# Nanobody edits against a Roadblock/LAMTOR2 domain protein

The target is a Roadblock/LAMTOR2 domain-containing protein from Caldisericota.

Target sequence: MEEFEQIIKYFAENIEGLIFAGLVGRDGLPISIIAKENLEKAESSAEIAEVYNSVQRTVKALQLGNLEELFFSTEKMGIFVVTVSENYFIALGMKNPANIGRARLETRRMIPKIKEMIK

Starting nanobody, numbered sequentially along the chain: QVQLAETGGGLVQPGGARTLSCAASESISSFNFLGWYRQAPGKPRELVAEIFSGGLKFYGDSLKGRFTISRDNAANTVNLQMNNLAPEDTALYYCNAERISGDEAYQYWGQGTQVTVSS

Structure prediction before any mutation:
């Protein structure tokens, strides 16, 4: 949807080092995704959704409520994932070192707006 | 010290139009967003409109289509065009801006300008 693309573009302009950004369903299907490098968007969304779902299952098994966010760092990038709703999350990939604080602040601002859009 | 100054308030007939302007003491490009909030007597403050860096805009419920936010970089102002005004639009209208420094967000507010729609 064009509205989600505008929000994703906003992240690209305001989060330094952003490699990709997406609004992704827990089923692994992206609503909107932008990547600055050669990235298999559909496969990446599905793989990140599997990570999200695995962590959510662990959170539930430990009776910790709902997953709010997760972050993992690799040799090539840091990946920040934040819950939007029961069925959707935002995923950001950033060049190392990742500015998690800025990523959290920008995504937190947009989550209520995204929730209104997917109602 | 950031200063925001609202102008353009006053008395208006139902169905009328009015443009509010917010002048900033620093470049409006230095803020993550600028926007307008309003507060009617006995009611909580509510979002009217906001504009983010890069031009992304949001409006309060039922205000889209009647109200338009824009920035004027030459004048260093953020403007709110209000059309088809009704008595329920009577409120004190505040300019608001946010700047992010490091991982913290700082909010700035103007003194407000009164818009009164007489029935």
């Amino acid at each position: 949807m064009e509205e989600f693309e505008q929000i994703i573009k906003y992240f690209a302009e305001n989060i330094e080092g952003l490699i990709f950004a997406g609004l992704v369903g827990r089923d692994g299907l992206p609503i909107s995704i932008i990547a600055k490098e050669n990235l298999e968007k559909a496969e990446s969304s599905a793989e990140i959704a599997e990570v999200y779902n695995s962590v959510q299952r662990t959170v539930k098994a430990l009776q910790l409520g709902n997953l709010e966010e997760l972050f993992f760092s690799t040799e090539k990038m840091g990946i920040f994932v934040v819950t939007v709703s029961e069925n959707y999350f935002i995923a950001l990939g950033m060049k190392n070192p990742a500015n998690i604080g800025r990523a959290r602040l920008e995504t937190r601002r947009m989550i209520p707006k995204i929730k209104e859009m997917i109602k | 010290q950031v200063q925001l100054a609202e102008t353009g308030g006053g008395l208006v007939q139902p169905g009328g139009a009015r443009t509010l302007s917010c002048a900033a003491s620093e470049s409006i490009s230095s803020f993550n967003f600028l926007g307008w909030y309003r507060q009617a007597p006995g009611k909580p403050r509510e979002l009217v409109a906001e504009i983010f860096s890069g031009g992304l805009k949001f409006y309060g419920d039922s205000l889209k289509g009647r109200f338009t936010i824009s920035r004027d970089n030459a004048a260093n102002t953020v403007n709110l065009q209000m059309n088809n005004l009704a008595p329920e639009d009577t409120a004190l209208y505040y300019c608001n801006a946010e700047r992010i420094s490091g991982d913290e967000a700082y909010q700035y507010w103007g003194q407000g300008t009164q818009v009164t729609v007489s029935s």

All structures and binding outcomes described here come from computation rather than measurement.

## The CDR2 and CDR3 loops

The mutant K57->A/E104->R/A105->S is predicted to bind more tightly than the starting design and becomes the current lead. Binder position 57, in CDR2, makes no stable contact before or after, and CDR3 positions 104 and 105 still only graze target L105. The contact changes lie elsewhere: binder N32 settles against target Y10, and binder F33 against target Y10 and M110, while binder F52 leaves target R109 and K113 and binder S53 loses its hydrogen bond to target N14. No single edit can be credited.

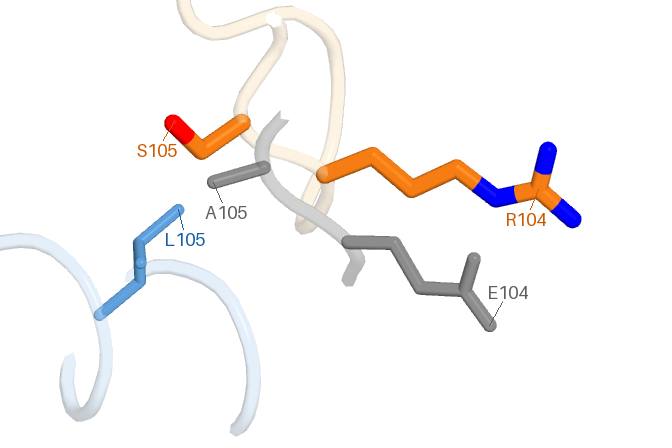
A105->S and E104->R beside target L105, with old side chains in gray, new ones in orange and target residues in blue. Dashes in these pictures mark polar contacts in a single prediction; the discussion ignores those that don't recur across predictions.

With I100->W in CDR3, the nanobody is predicted to bind much more weakly than the current lead. The isoleucine rests against target R102 and L105, whereas the tryptophan mutant cannot be placed reliably. The large, rigid indole may not fit the available space.

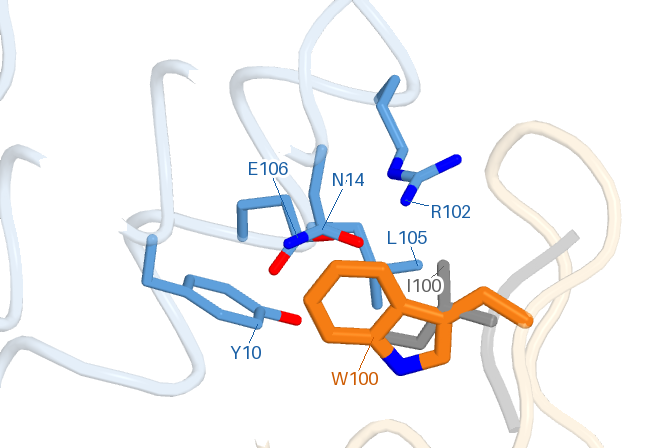
I100->W overlaid on the earlier pose, with target Y10, N14, R102, L105 and E106.

F52->M, in CDR2, is predicted to bind much more tightly and is carried forward as the current lead. The phenylalanine touches target Q6, Y10 and M110; methionine keeps Q6 and Y10 but exchanges M110 for I7. Binder F58 also gains target M117, although binder N32 loses its packing against target Y10. A flexible hydrophobic chain plausibly follows this helical surface better than a rigid ring.

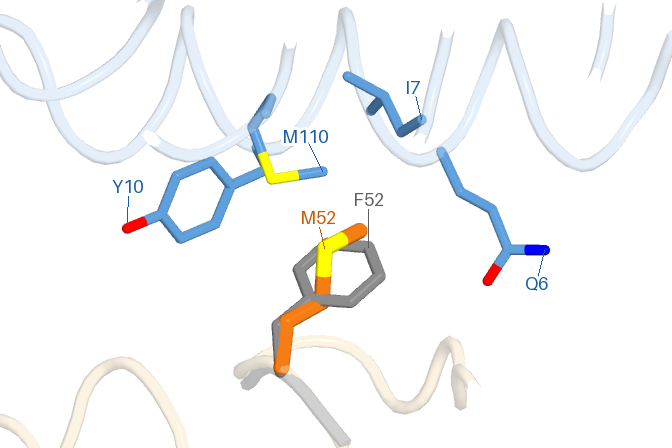
F52->M with target Q6, I7, Y10 and M110.

R104->E restores the original CDR3 residue and leaves predicted binding essentially unchanged, so the current lead keeps arginine. Either side chain only brushes target L105, and charge here appears to matter little.

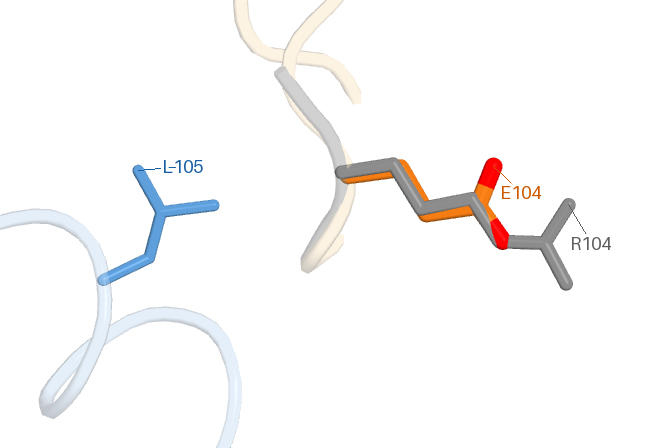
R104->E beside target L105.

The mutant F33->K/L56->D/S105->L is predicted to bind far more weakly, and its position on the target is uncertain. In the current lead, F33 in CDR1 lies against target Y10, R109 and M110, L56 in CDR2 covers target E3, Q6 and I7, and S105 grazes target L105. Lysine near target R109 and aspartate near target E3 could each replace hydrophobic contact with repulsion, but the effects cannot be separated.

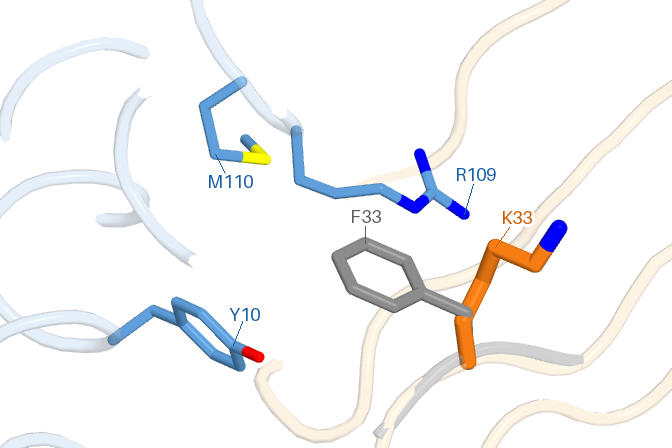
F33->K overlaid on the earlier pose, with target Y10, R109 and M110.

## CDR3 near target G101 and R102

S101->G is predicted to bind much more weakly than the current lead. Both residues only skim target R102; meanwhile binder I100 gains target E106 and binder F58 loses target M117. These shifts hardly explain so large a drop, though glycine may loosen the loop.

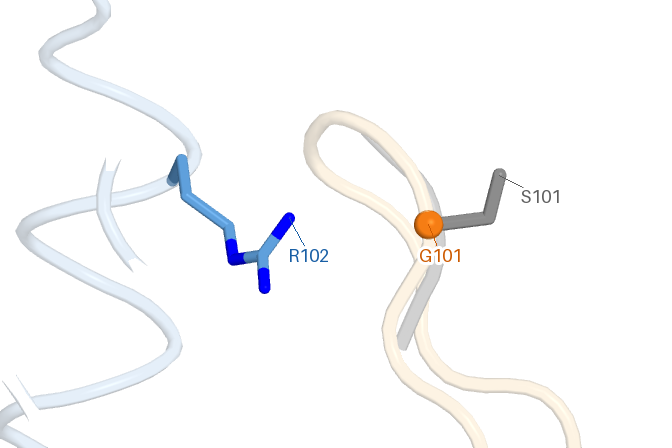
S101->G beside target R102.

After D103->G, binding is also predicted to be far weaker. The aspartate sits against target G101, and without it the model finds no dependable arrangement of the complex. Loss of that contact, added flexibility in CDR3, or both may be responsible.

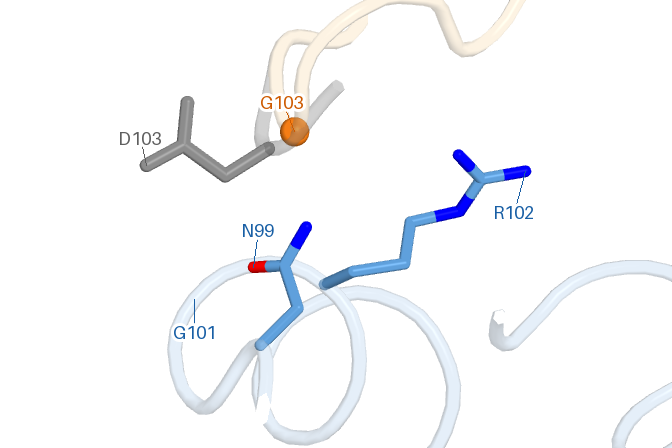
D103->G with target N99, G101 and R102.

S101->T is predicted to bind about as tightly as the current lead, which retains serine. Threonine makes the same marginal contact with target R102. Taken with the glycine mutant, this suggests that a small side chain here supports the shape of the loop.

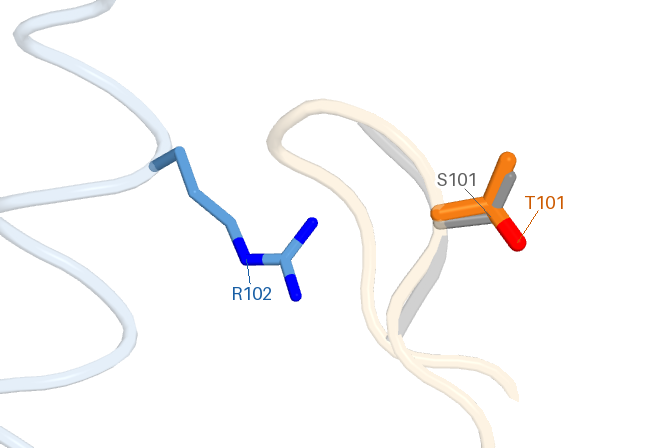
S101->T beside target R102.

## Contacts along the target helices

For L56->T in CDR2, the prediction is much weaker binding. Leucine spans target E3, Q6 and I7, whereas threonine just reaches Q6. Binder F58 picks up target I7, apparently without compensating. The shorter, more polar side chain probably leaves too much of this patch uncovered.

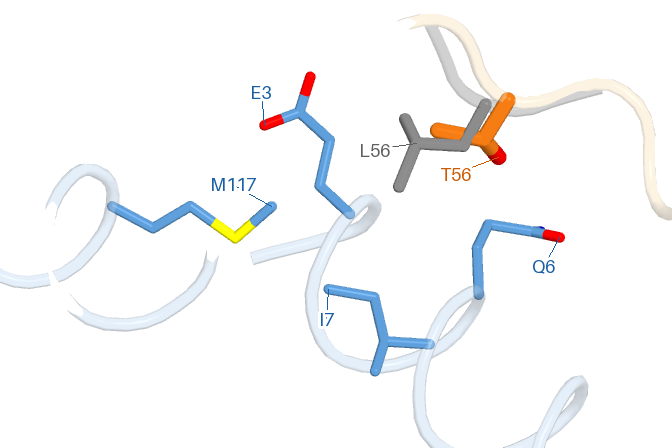
L56->T with target E3, Q6, I7 and M117.

The CDR3 mutant S105->F is predicted to bind far more weakly. Where serine only grazes target L105, the ring presses against target L105 and R109, but binder F58 loses target M117. The extra bulk may shift the nanobody, gaining local contact at the expense of the overall fit.

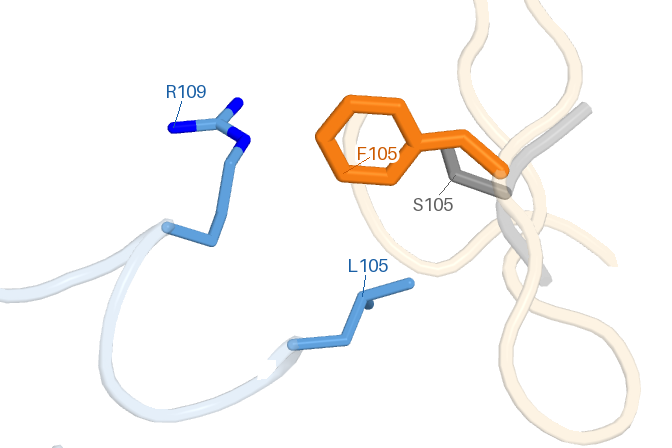
S105->F with target L105 and R109.

Together, S53->N/L56->W/D103->S are predicted to weaken binding greatly. In CDR2, N53 turns faint contacts into packing against target Y10 and a hydrogen bond to target N14, while W56 keeps target E3 and Q6 but gives up I7. In CDR3, S103 still meets target G101. Binder F58 again loses target M117. The lost hydrophobic contacts may outweigh the new hydrogen bond, though no edit can be singled out.

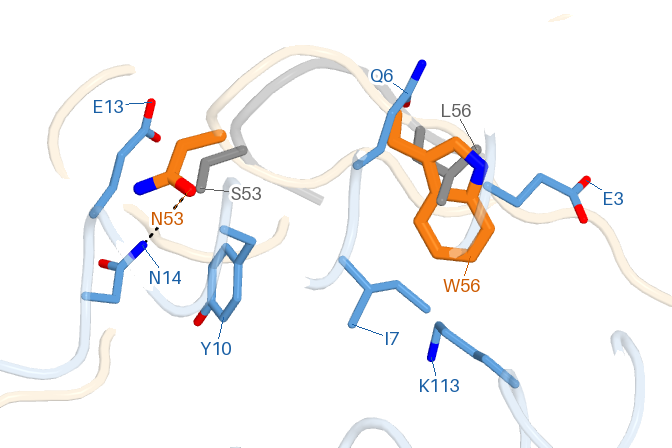
L56->W and S53->N with target residues including E3, Q6, I7, Y10 and N14.

F33->L, in CDR1, is predicted to bind much more weakly than the current lead. Phenylalanine bridges target Y10, R109 and M110, and the leucine mutant has no well-defined placement. Hydrophobicity alone seems insufficient: a broad aromatic face may be needed among these tyrosine, arginine and methionine side chains.

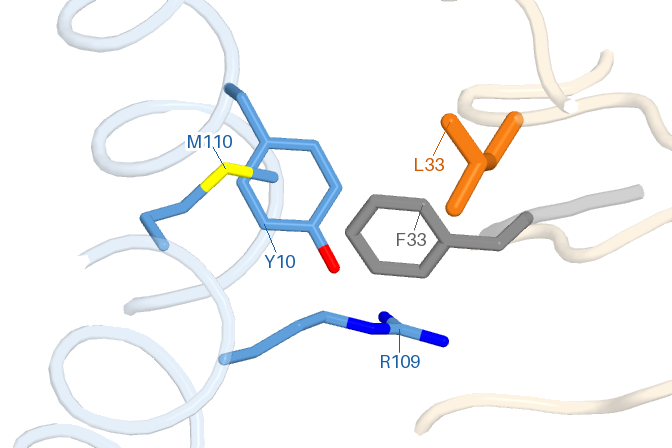
F33->L with target Y10, R109 and M110.

L56->G is predicted to bind more weakly. Leucine's coverage of target E3, Q6 and I7 shrinks to a light touch on Q6, while binder N32 gains packing against target Y10 and binder F58 against target I7. As with threonine, the lost coverage probably accounts for the decline, but the contacts do not clearly show why glycine costs less.

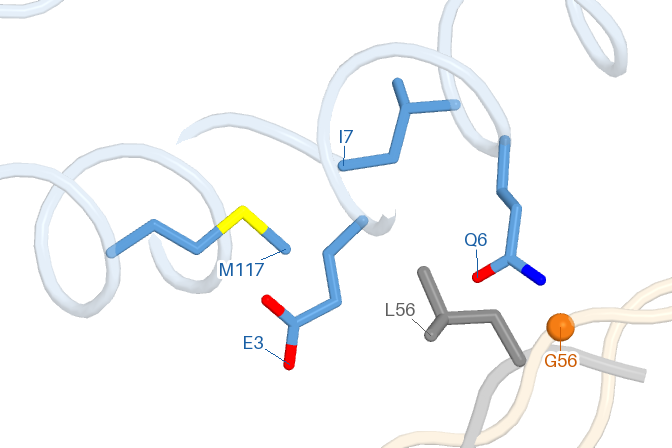
L56->G with target E3, Q6, I7 and M117.

## Around target R109 and K113, and the CDR2 turn

The mutant E50->Q/M52->V/E98->Q is predicted to bind far more weakly and cannot be positioned with confidence. In the current lead, E50 in CDR2 forms salt bridges with target R109 and K113, E98 in CDR3 lies against and pairs with target R109, and M52 contacts target Q6, I7 and Y10. Glutamine lacks the charge for a salt bridge, and valine lacks methionine's reach. Any of these losses could contribute.

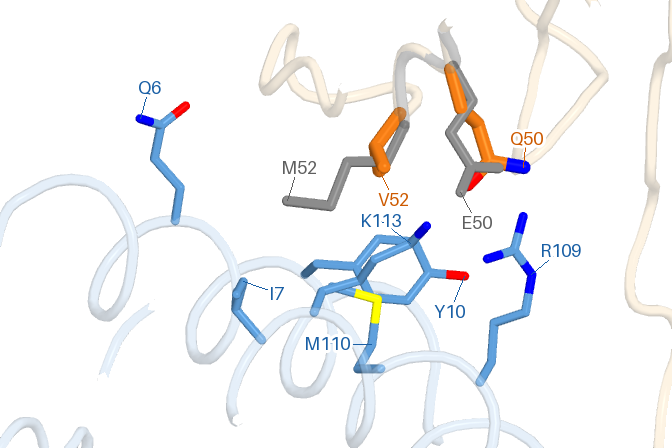
M52->V and E50->Q overlaid on the earlier pose, with target Q6, I7, Y10, R109, M110 and K113.

With F33->D, the nanobody is predicted to bind much more weakly, again without a trustworthy model of the complex. Aspartate could in principle pair with target R109, but it offers little to replace the ring's contact with target Y10 and M110. Like the leucine mutant, it points to a need for a large aromatic side chain.

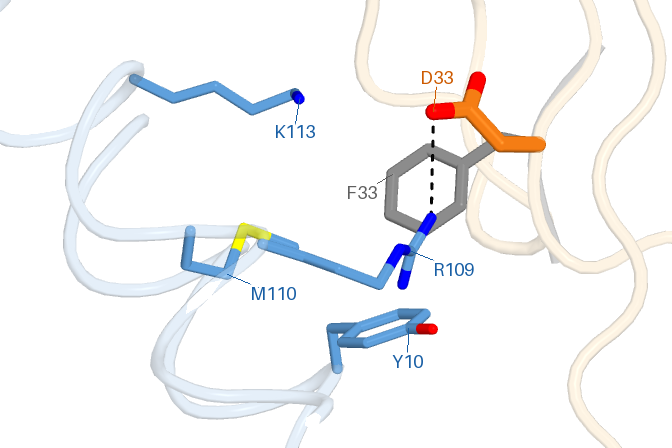
F33->D with target Y10, R109, M110 and K113.

F58->V, in CDR2, brings a large predicted loss of binding. The ring rests on target K113 and M117, and the valine mutant's placement is unresolved. Valine is probably too short to reach the methionine and the nonpolar part of the lysine.

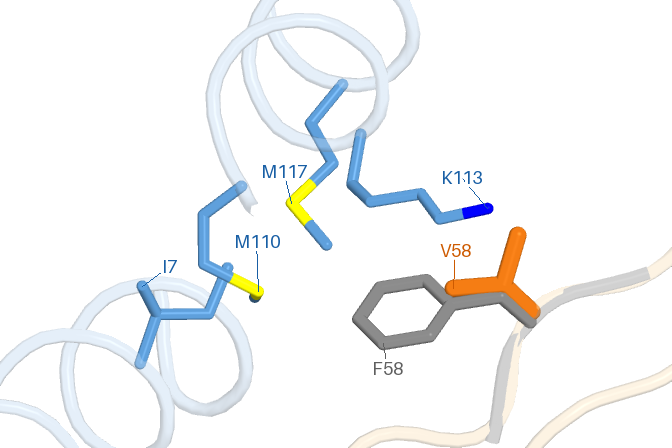
F58->V overlaid on the earlier pose, with target I7, M110, K113 and M117.

G55->S is predicted to bind more weakly than the current lead. This CDR2 glycine has no lasting target contact, and serine adds only a glancing one with target Q6. That does not explain the loss; the loop may need a backbone conformation that glycine adopts more easily.

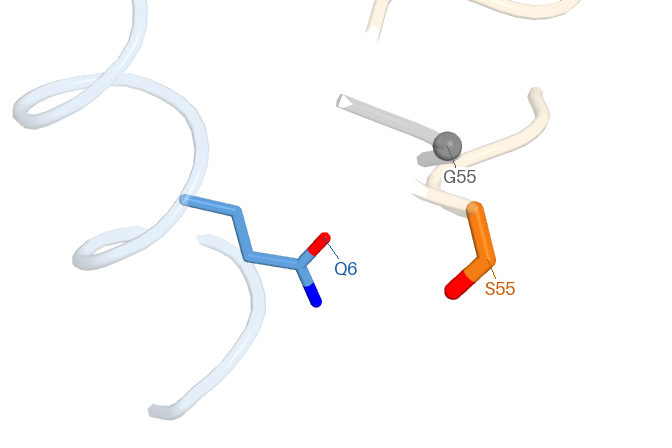
G55->S beside target Q6.

## What the target favors

The best design carries F52->M/K57->A/E104->R/A105->S. It is predicted to bind much more tightly than the starting nanobody, and its interface is modelled with confidence.

Final sequence: QVQLAETGGGLVQPGGARTLSCAASESISSFNFLGWYRQAPGKPRELVAEIMSGGLAFYGDSLKGRFTISRDNAANTVNLQMNNLAPEDTALYYCNAERISGDRSYQYWGQGTQVTVSS

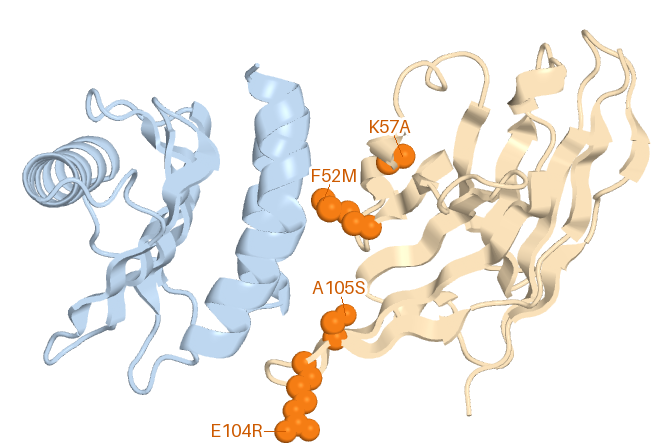
The final complex, with the target in pale blue, the nanobody in pale orange and side chains that differ from the start as orange spheres.

The predictions favor well-fitted hydrophobic side chains against the target's helices. The binder does best with an aromatic ring at position 33 for target Y10, R109 and M110, flexible methionine at 52 for target Q6, I7 and Y10, leucine at 56 for target E3, Q6 and I7, and phenylalanine at 58 for target K113 and M117. Binder I100 supplies a moderately sized aliphatic contact with target R102 and L105.

Polar contacts complete the modelled interface. Acidic binder residues E50 and E98 complement the basic patch of target R109 and K113, although neither is tested alone. Binder N32 hydrogen-bonds to target Y10 and N14, the backbone of binder G102 hydrogen-bonds to target R102, and binder D103 rests against target G101.

On the binder, the predictions favor keeping glycine at 55 and serine or threonine at 101, while 104 accepts either charge. They argue against shrinking the side chains at 33, 56 or 58, placing bulky aromatics at 100 or 105, and introducing glycine at 101 or 103.